# Shaping a nanobody interface against MazF

The target was the growth inhibitor MazF from Euryarchaeota: MRRSRGDIWFVDLADARGHEQSGLRPAVVLAVSHGGMTIVVPLTTTPAAFSFPHTHGIERSSQNGLSSNSAALVFQIVALSQDRFVRKIGRCSVEDMEAIRVLLKDLLLLE

The starting binder was a nanobody (VHH) of 113 residues: DVQLVESGGGLVQPGGSLRLSCAASESISDDDPSAWYRQGPGEQRELVAVIDPGGEITYADSVKGRFTISRDNAKNMVYLLMSNLRPEDTAVYYCNRGENVPWGQGTQVTVSS

In silico complex, binder last:
Amino acid sequence: MRRSRGDIWFVDLADARGHEQSGLRPAVVLAVSHGGMTIVVPLTTTPAAFSFPHTHGIERSSQNGLSSNSAALVFQIVALSQDRFVRKIGRCSVEDMEAIRVLLKDLLLLE
Amino acid sequence: DVQLVESGGGLVQPGGSLRLSCAASESISDDDPSAWYRQGPGEQRELVAVIDPGGEITYADSVKGRFTISRDNAKNMVYLLMSNLRPEDTAVYYCNRGENVPWGQGTQVTVSS
């Protein structure tokens, strides 16, 4: 299955990346690279996350496929191999993608 | 704290069947996916089957057509019916009930003649 910027996928984070809680969660696709790596921002429903710097709240909708309002954890941007992508559930809105872009520019000190 | 207890594993001959169960100590949100993972000797934990909040089911290619995931949210249960078992299905099986629910101890499945 092909991944595209703006997609939201369930991804498998049950890996050895240190202290992260393992399991399935939605993620927004930001970039697909050669070699099967895909850069994503994971989402969480943990209430405390909505108040952290560099997070963006995304309301569930039929288009994005989220079952609950979620927070995009922009500071946890990560590259995942294609075998981590379980199922596409929807697409992120233009407005939410722009909000994520703004937070990335701030986090990474880009112009 | 929600706790998960997997059960139903055991020793079985090739071609046999087992039904795994996953009990949660408290109600789990309908908004979280439910999944089974397994970990063979010397291997990393791998995804076997998922049922997402909308009811869509995904299986690993290695188990498609042989395993069936189901859930009963009223009873806080997730099941894995395993049929036509093969030696390569030997592993500790773990359920997962969402990002905020710790893993249980797992249940051992051993497929051997």

The site combined a strand surface, including target Phe10, Asp12, Leu24, Arg25, Thr44, Val86 and Arg87, with loops carrying target Ser22, Thr45, Thr46, Ser67 and Ser68. The binder's CDR1 and CDR2 lay over the strands and reached target Ser67, while CDR3 met the threonines. Framework residues Tyr37, Leu47 and Trp103 also took part.

Every structure and effect described here came from a computational model of the interface, not from measurement. Each candidate was made from the running best and compared with it. Numbering is sequential along each chain rather than by an antibody scheme, and residues belong to the binder unless marked as the target's.

## The CDRs over the strands and the serine loop

Candidate 1 combined Asp31→Tyr and Ala35→Ile, and it ranked lower than the starting design. Asp31 had hydrogen-bonded to target Ser67 and Ser68, while Ala35 had only grazed target Leu24. The larger side chains may have fitted poorly, but the model could not place this binder reliably, so their contacts were unknown.

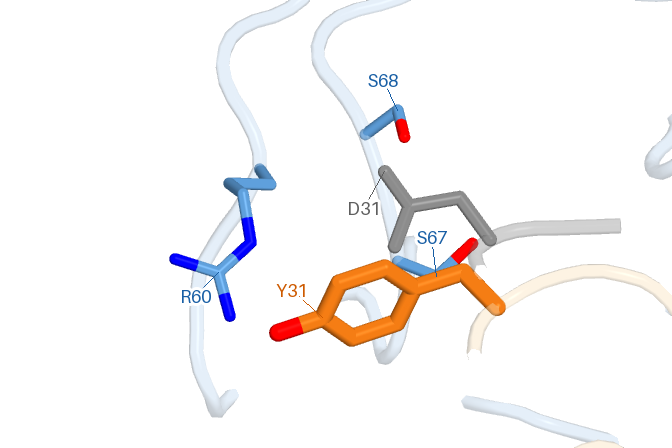
Asp31→Tyr is shown near target Arg60, Ser67 and Ser68, with the old side chain gray, the new one orange and the target's residues blue. In every panel, a dashed line is a polar contact in that particular model; the description keeps to bonds found in a majority of the models.

With Val50→Leu, Gly98→Gln and Asn100→Lys in candidate 2, predicted affinity fell. Val50 had rested against target Leu24, Asn100 had hydrogen-bonded to target Thr46, and Gly98 had lacked a regular partner. No dependable pose emerged to show which replacement mattered.

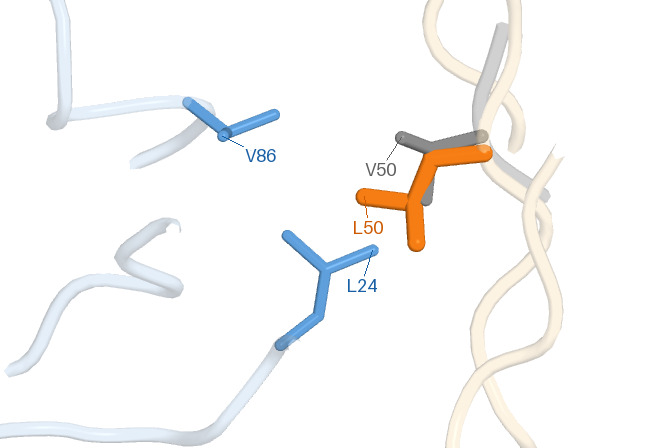
Val50→Leu is shown beside target Leu24 and Val86.

Candidate 3 carried Val50→Tyr, Asp52→Val and Val101→Glu, and the modelled interface deteriorated. Asp52 had packed against target Phe10 and formed a salt bridge with target Arg87. Valine cannot supply that charge, and tyrosine may have crowded target Leu24, though the uncertain pose left both ideas as inferences. Val101 had made no lasting contact.

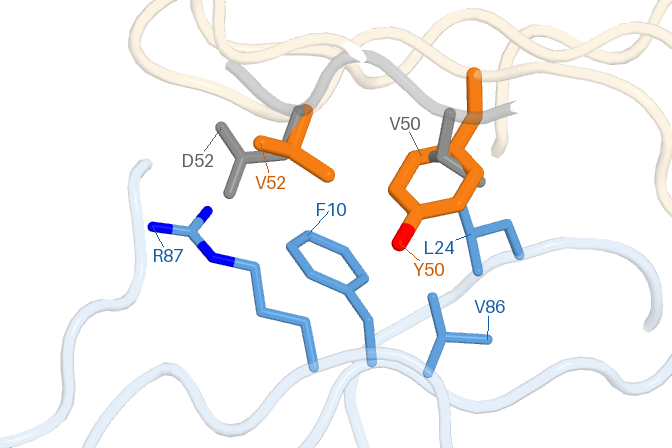
Asp52→Val and Val50→Tyr appear with target Phe10, Leu24, Val86 and Arg87.

Asp31→His and Gly98→Thr left candidate 4 ranked about level with the start. His31 merely brushed target Ser67, giving up the aspartate's hydrogen bonds, and Thr98 found no steady partner. Elsewhere, Asn100 moved its hydrogen bonding from target Thr46 to target Ser22, Glu99 gained packing on target Arg25, and Val50 left target Leu24. These gains and losses may have cancelled out, and neither mutation was kept.

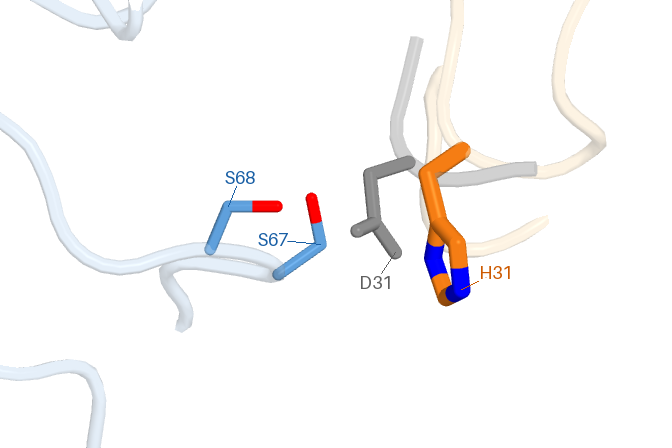
Asp31→His is drawn next to target Ser67 and Ser68.

Candidate 5, with Pro33→Leu and Asn96→Leu, ranked lower. Pro33 had sat against target Phe10 and Leu24, whereas Asn96 had only skimmed target Gly23 and Leu24. Proline offers a compact nonpolar ring and restrains the backbone, so its loss may have cost both fit and loop shape. The new arrangement was too uncertain to interpret.

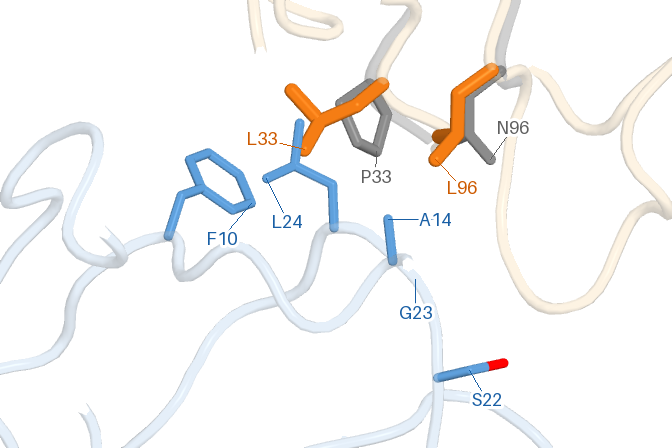
Pro33→Leu and Asn96→Leu are shown among target Phe10, Ala14, Ser22, Gly23 and Leu24.

Ala35→Met, Glu99→Leu and Pro102→Ile came together in candidate 6, and predicted affinity fell. Of the original residues, only Glu99 had engaged the target closely, hydrogen-bonding to target Thr44 and Thr46. A leucine side chain cannot accept bonds from threonine hydroxyls, a plausible cost that could not be checked without a reliable pose. The starting design remained the running best.

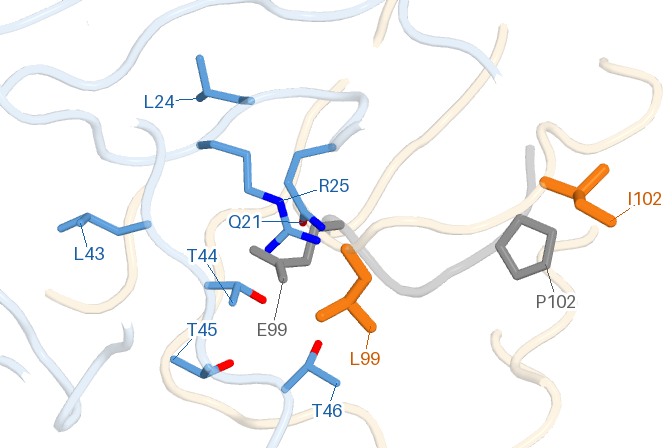
Glu99→Leu and Pro102→Ile appear near target Arg25, Thr44, Thr45 and Thr46.

## CDR1 and CDR2 around target Phe10, Leu24 and Arg87

Candidate 7 paired Asp31→Asn with Asp52→Glu and ranked far higher, becoming the running best. Glu52 retained the packing on target Phe10 and the salt bridge with target Arg87, while Asn31 kept a hydrogen bond to target Ser68 but let go of target Ser67. Tyr37 gained packing on target Leu24, as did Glu99 on target Arg25, and Asn100 lost its bond to target Thr46. Glutamate's extra methylene may have let the binder settle differently while preserving the charge pair, although the two mutations were not separated here.

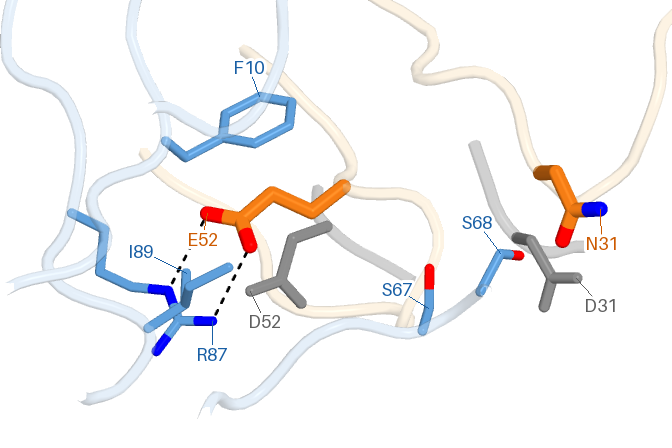
Asp52→Glu and Asp31→Asn are drawn with target Phe10, Ser67, Ser68 and Arg87.

In candidate 8, Glu52→Asp and Glu56→Ile made the modelled interface deteriorate. Asp52 still reached target Phe10 and Arg87, and Ile56 lay against that arginine as Glu56 had. However, Tyr37 and Leu47 both lost their packing on target Leu24. This fitted the idea that side-chain length at position 52 affected how the framework sat.

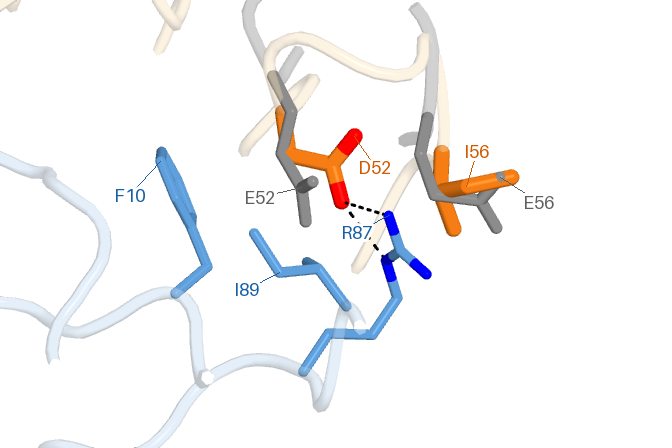
Glu52→Asp and Glu56→Ile are shown by target Phe10, Arg87 and Ile89.

Candidate 9 introduced Pro33→Arg, Glu99→Arg and Val101→Lys, and predicted affinity fell sharply. Pro33 had covered target Phe10 and Leu24, Glu99 had lain against target Arg25 while bonding to target Thr44, and Val101 had been unengaged. No trustworthy pose resulted, but positive charge probably suited neither the nonpolar patch nor the neighbourhood of an arginine.

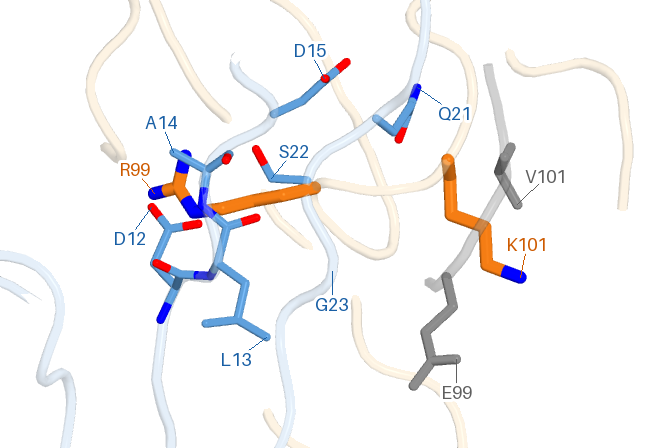
Glu99→Arg and Val101→Lys are laid onto the earlier design's pose, with target Asp12, Asp15, Gln21 and Ser22.

Candidate 10 brought Asp32→Gln, Ala35→Thr, Gly54→Lys and Glu56→Ile, and the modelled interface improved. Gln32 made a new hydrogen bond to target Thr45, and Thr35 packed against target Leu24, which alanine had scarcely reached. Ile56 maintained the contact with target Arg87, while Lys54 lost glycine's faint touch on target Ser67.

The pose also shifted. Asn100 bonded to target Thr46 and Trp103 to target Ser22, while Tyr37 and Leu47 left target Leu24 and Pro53 left target Phe10. The added reach at positions 32 and 35 offered a reasonable explanation, though neither was tested alone. All four mutations passed into the running best.

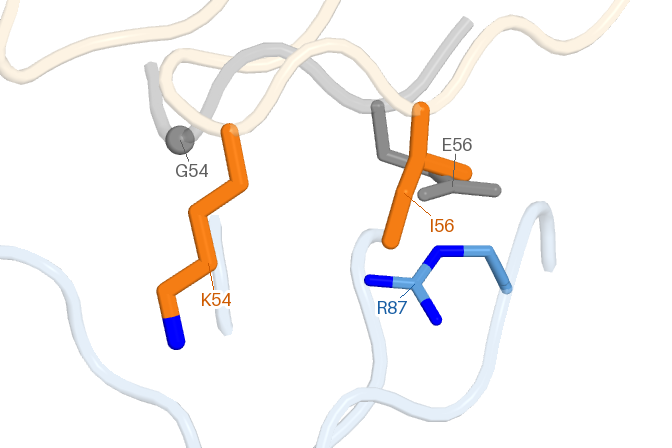
Glu56→Ile and Gly54→Lys appear with target Arg87.

## CDR3 at the threonines, and the neighbouring strand contacts

Val50→Leu and Glu99→Leu sent candidate 11 far lower in the ranking. Leu50 packed on target Leu24 as valine had. Leu99 still touched target Arg25 and Thr44, but glutamate's hydrogen bonds to target Thr44 and Thr45, including the latter's backbone, were gone. Trp103 also lost its bond to target Ser22. Nonpolar packing apparently could not replace this polar network.

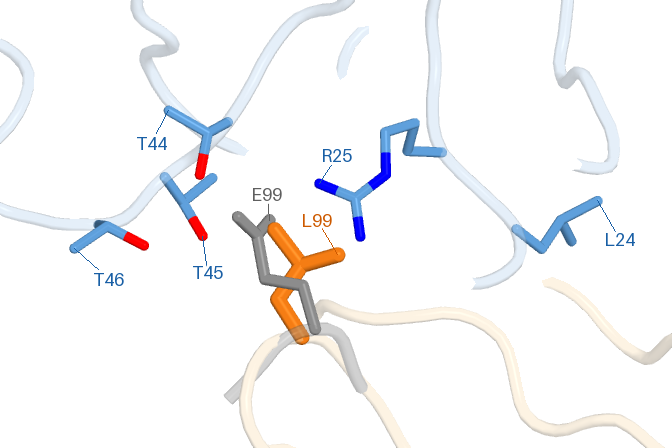
Glu99→Leu is shown among target Arg25, Thr44, Thr45 and Thr46.

Candidate 12 carried Asp30→Val, Gln32→Gly, Thr35→Ala and Glu52→Asp, and the modelled interface deteriorated greatly. Gly32 lost the bond to target Thr45, Ala35 hardly reached target Leu24, and Asn31 released target Ser68. Asp52 kept glutamate's partners, position 30 stayed out of steady contact, and Pro53 regained target Phe10. Several losses probably added up.

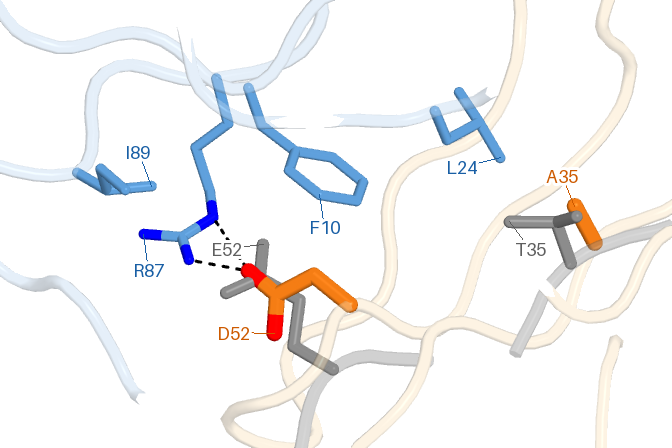
Glu52→Asp and Thr35→Ala are drawn beside target Phe10, Leu24, Arg87 and Ile89.

With Ile56→Ser and Glu99→Phe, candidate 13 showed a steep fall in predicted affinity. Serine offered less surface to lay against target Arg87, and a phenyl ring could not reproduce glutamate's hydrogen bonds to target Thr44 and Thr45. These remained chemical arguments, because the model did not settle on a pose.

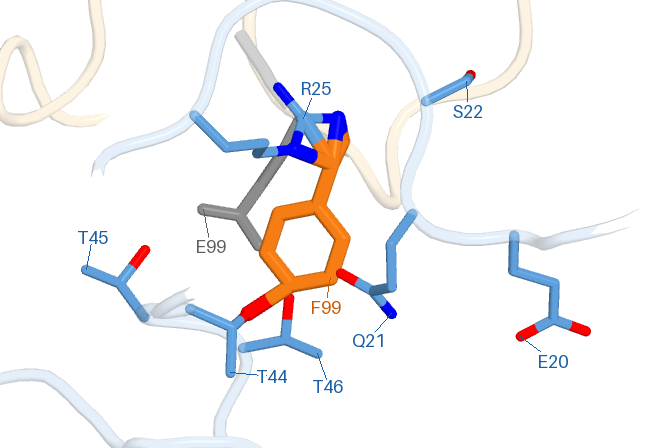
Glu99→Phe appears near target Gln21, Arg25, Thr44 and Thr45.

## The rim of the interface and the region of target Arg25

Candidate 14 combined Ile28→Val, Ser29→Asp and Pro53→Ala, ranked higher and became the running best. Positions 28 and 29 had no stable contact before or after, and Ala53 grazed target Ser67 much as proline had. Framework Gln44 gained packing on target Asp15, while Asn31 lost its bond to target Ser68. The contacts did not clearly explain the improvement.

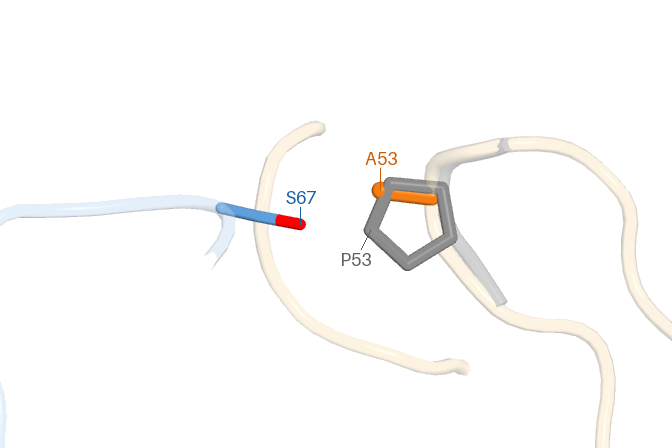
Pro53→Ala is shown next to target Ser67.

Val50→Thr, Glu52→Thr, Ala53→Val and Glu99→Phe made up candidate 15, which ranked far lower. In the running best, Glu52 paired with target Arg87, and Glu99 now formed a salt bridge with target Arg25 alongside its hydrogen bonds. The mutations removed both charges and made the residue facing target Leu24 more polar. Any of these changes could have hurt, and the binder's placement was left in doubt.

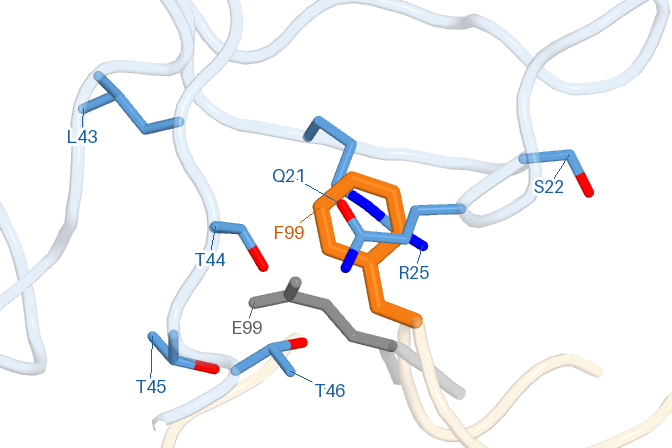
Glu99→Phe is laid onto the earlier design's pose, near target Arg25, Thr44, Thr45 and Thr46.

Candidate 16 introduced Asn31→His, Thr58→Phe and Gly98→Glu, and predicted affinity fell a long way. The mutated positions behaved much as before: His31 brushed target Ser67 and Ser68, Phe58 packed on target Val86, and Glu98 had no consistent partner. Elsewhere, Gln44 lost its packing on target Asp15, as did Glu99 on target Thr45. An indirect disturbance seemed possible, but its source was unclear.

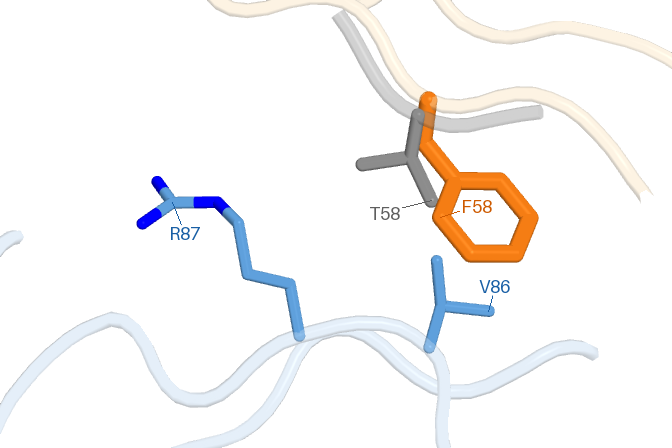
Thr58→Phe is drawn with target Val86 and Arg87.

After Gln32→Thr and Glu99→Ile in candidate 17, the modelled interface deteriorated severely. The shorter Thr32 no longer bonded to target Thr45, and Ile99 touched target Arg25 and Thr44 without a salt bridge or hydrogen bonds. Gln44 also left target Asp15. Asn31 recovered contacts with target Ser67 and Ser68, evidently too little to compensate.

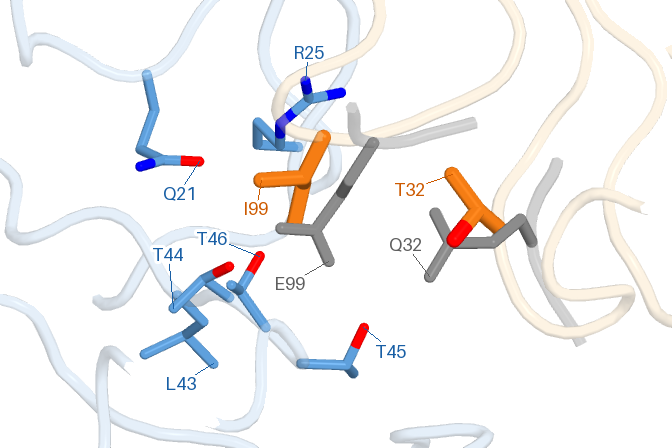
Glu99→Ile and Gln32→Thr appear beside target Arg25, Thr44, Thr45 and Thr46.

Candidate 18, with Val50→Ile and Glu99→Tyr, ranked far lower. Ile50 reached target Val86 as well as target Leu24, although Leu47 lost its own contact with that valine. Tyr99 packed against target Arg25, Pro26 and Thr45 and made a backbone hydrogen bond with the arginine. These new contacts seemingly counted for less than glutamate's salt bridge and bonds to the threonines.

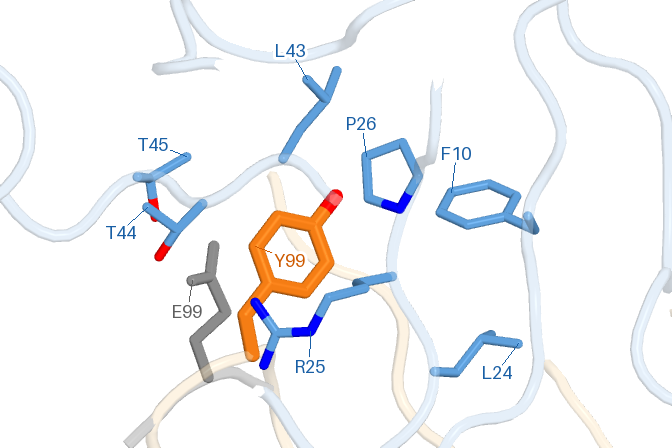
Glu99→Tyr is shown among target Arg25, Pro26, Thr44 and Thr45.

## The interface as a whole

Candidate 14 was the overall best, with this sequence: DVQLVESGGGLVQPGGSLRLSCAASESVDDNQPSTWYRQGPGEQRELVAVIEAKGIITYADSVKGRFTISRDNAKNMVYLLMSNLRPEDTAVYYCNRGENVPWGQGTQVTVSS

It ranked far higher than the start, and its interface was predicted with confidence. It carried Ile28→Val, Ser29→Asp, Asp31→Asn, Asp32→Gln, Ala35→Thr, Asp52→Glu, Pro53→Ala, Gly54→Lys and Glu56→Ile.

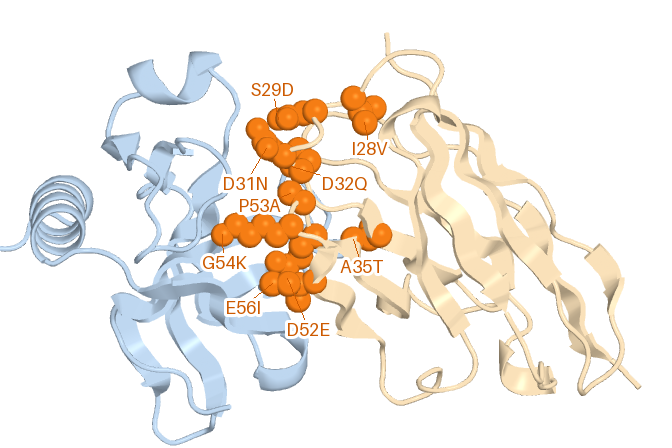
The whole final complex is shown with the target pale blue, the binder pale orange and the side chains that differ from the start as orange spheres.

Because every candidate changed several residues, the preferences at individual positions remained inferences. The predictions most consistently favored two glutamates, each facing a target arginine. Glu99 paired with target Arg25 and hydrogen-bonded to target Thr44 and Thr45. Glu52 paired with target Arg87 and packed on target Phe10, and candidates that returned to aspartate ranked lower despite keeping both contacts.

Over target Phe10 and Leu24, the predictions favored the compact side chains of Pro33, Thr35 and Val50, with Thr58 on target Val86 and Ile56 against target Arg87 nearby. Polar residues completed the site, Gln32 bonding to target Thr45 and Asn100 to target Thr46. The framework contributed through Tyr37 at target Asp12 and Ala14, Gln44 at target Asp15, Leu47 at target Asp12 and Val86, and Trp103 at target Ser22.

The predictions disfavored candidates with a hydrophobic, aromatic or positive residue at position 99, an uncharged residue at 52, or bulkier side chains at 33, 35 and 50. What they favored was a compact nonpolar centre flanked by acidic and hydrogen-bonding side chains long enough to reach their partners.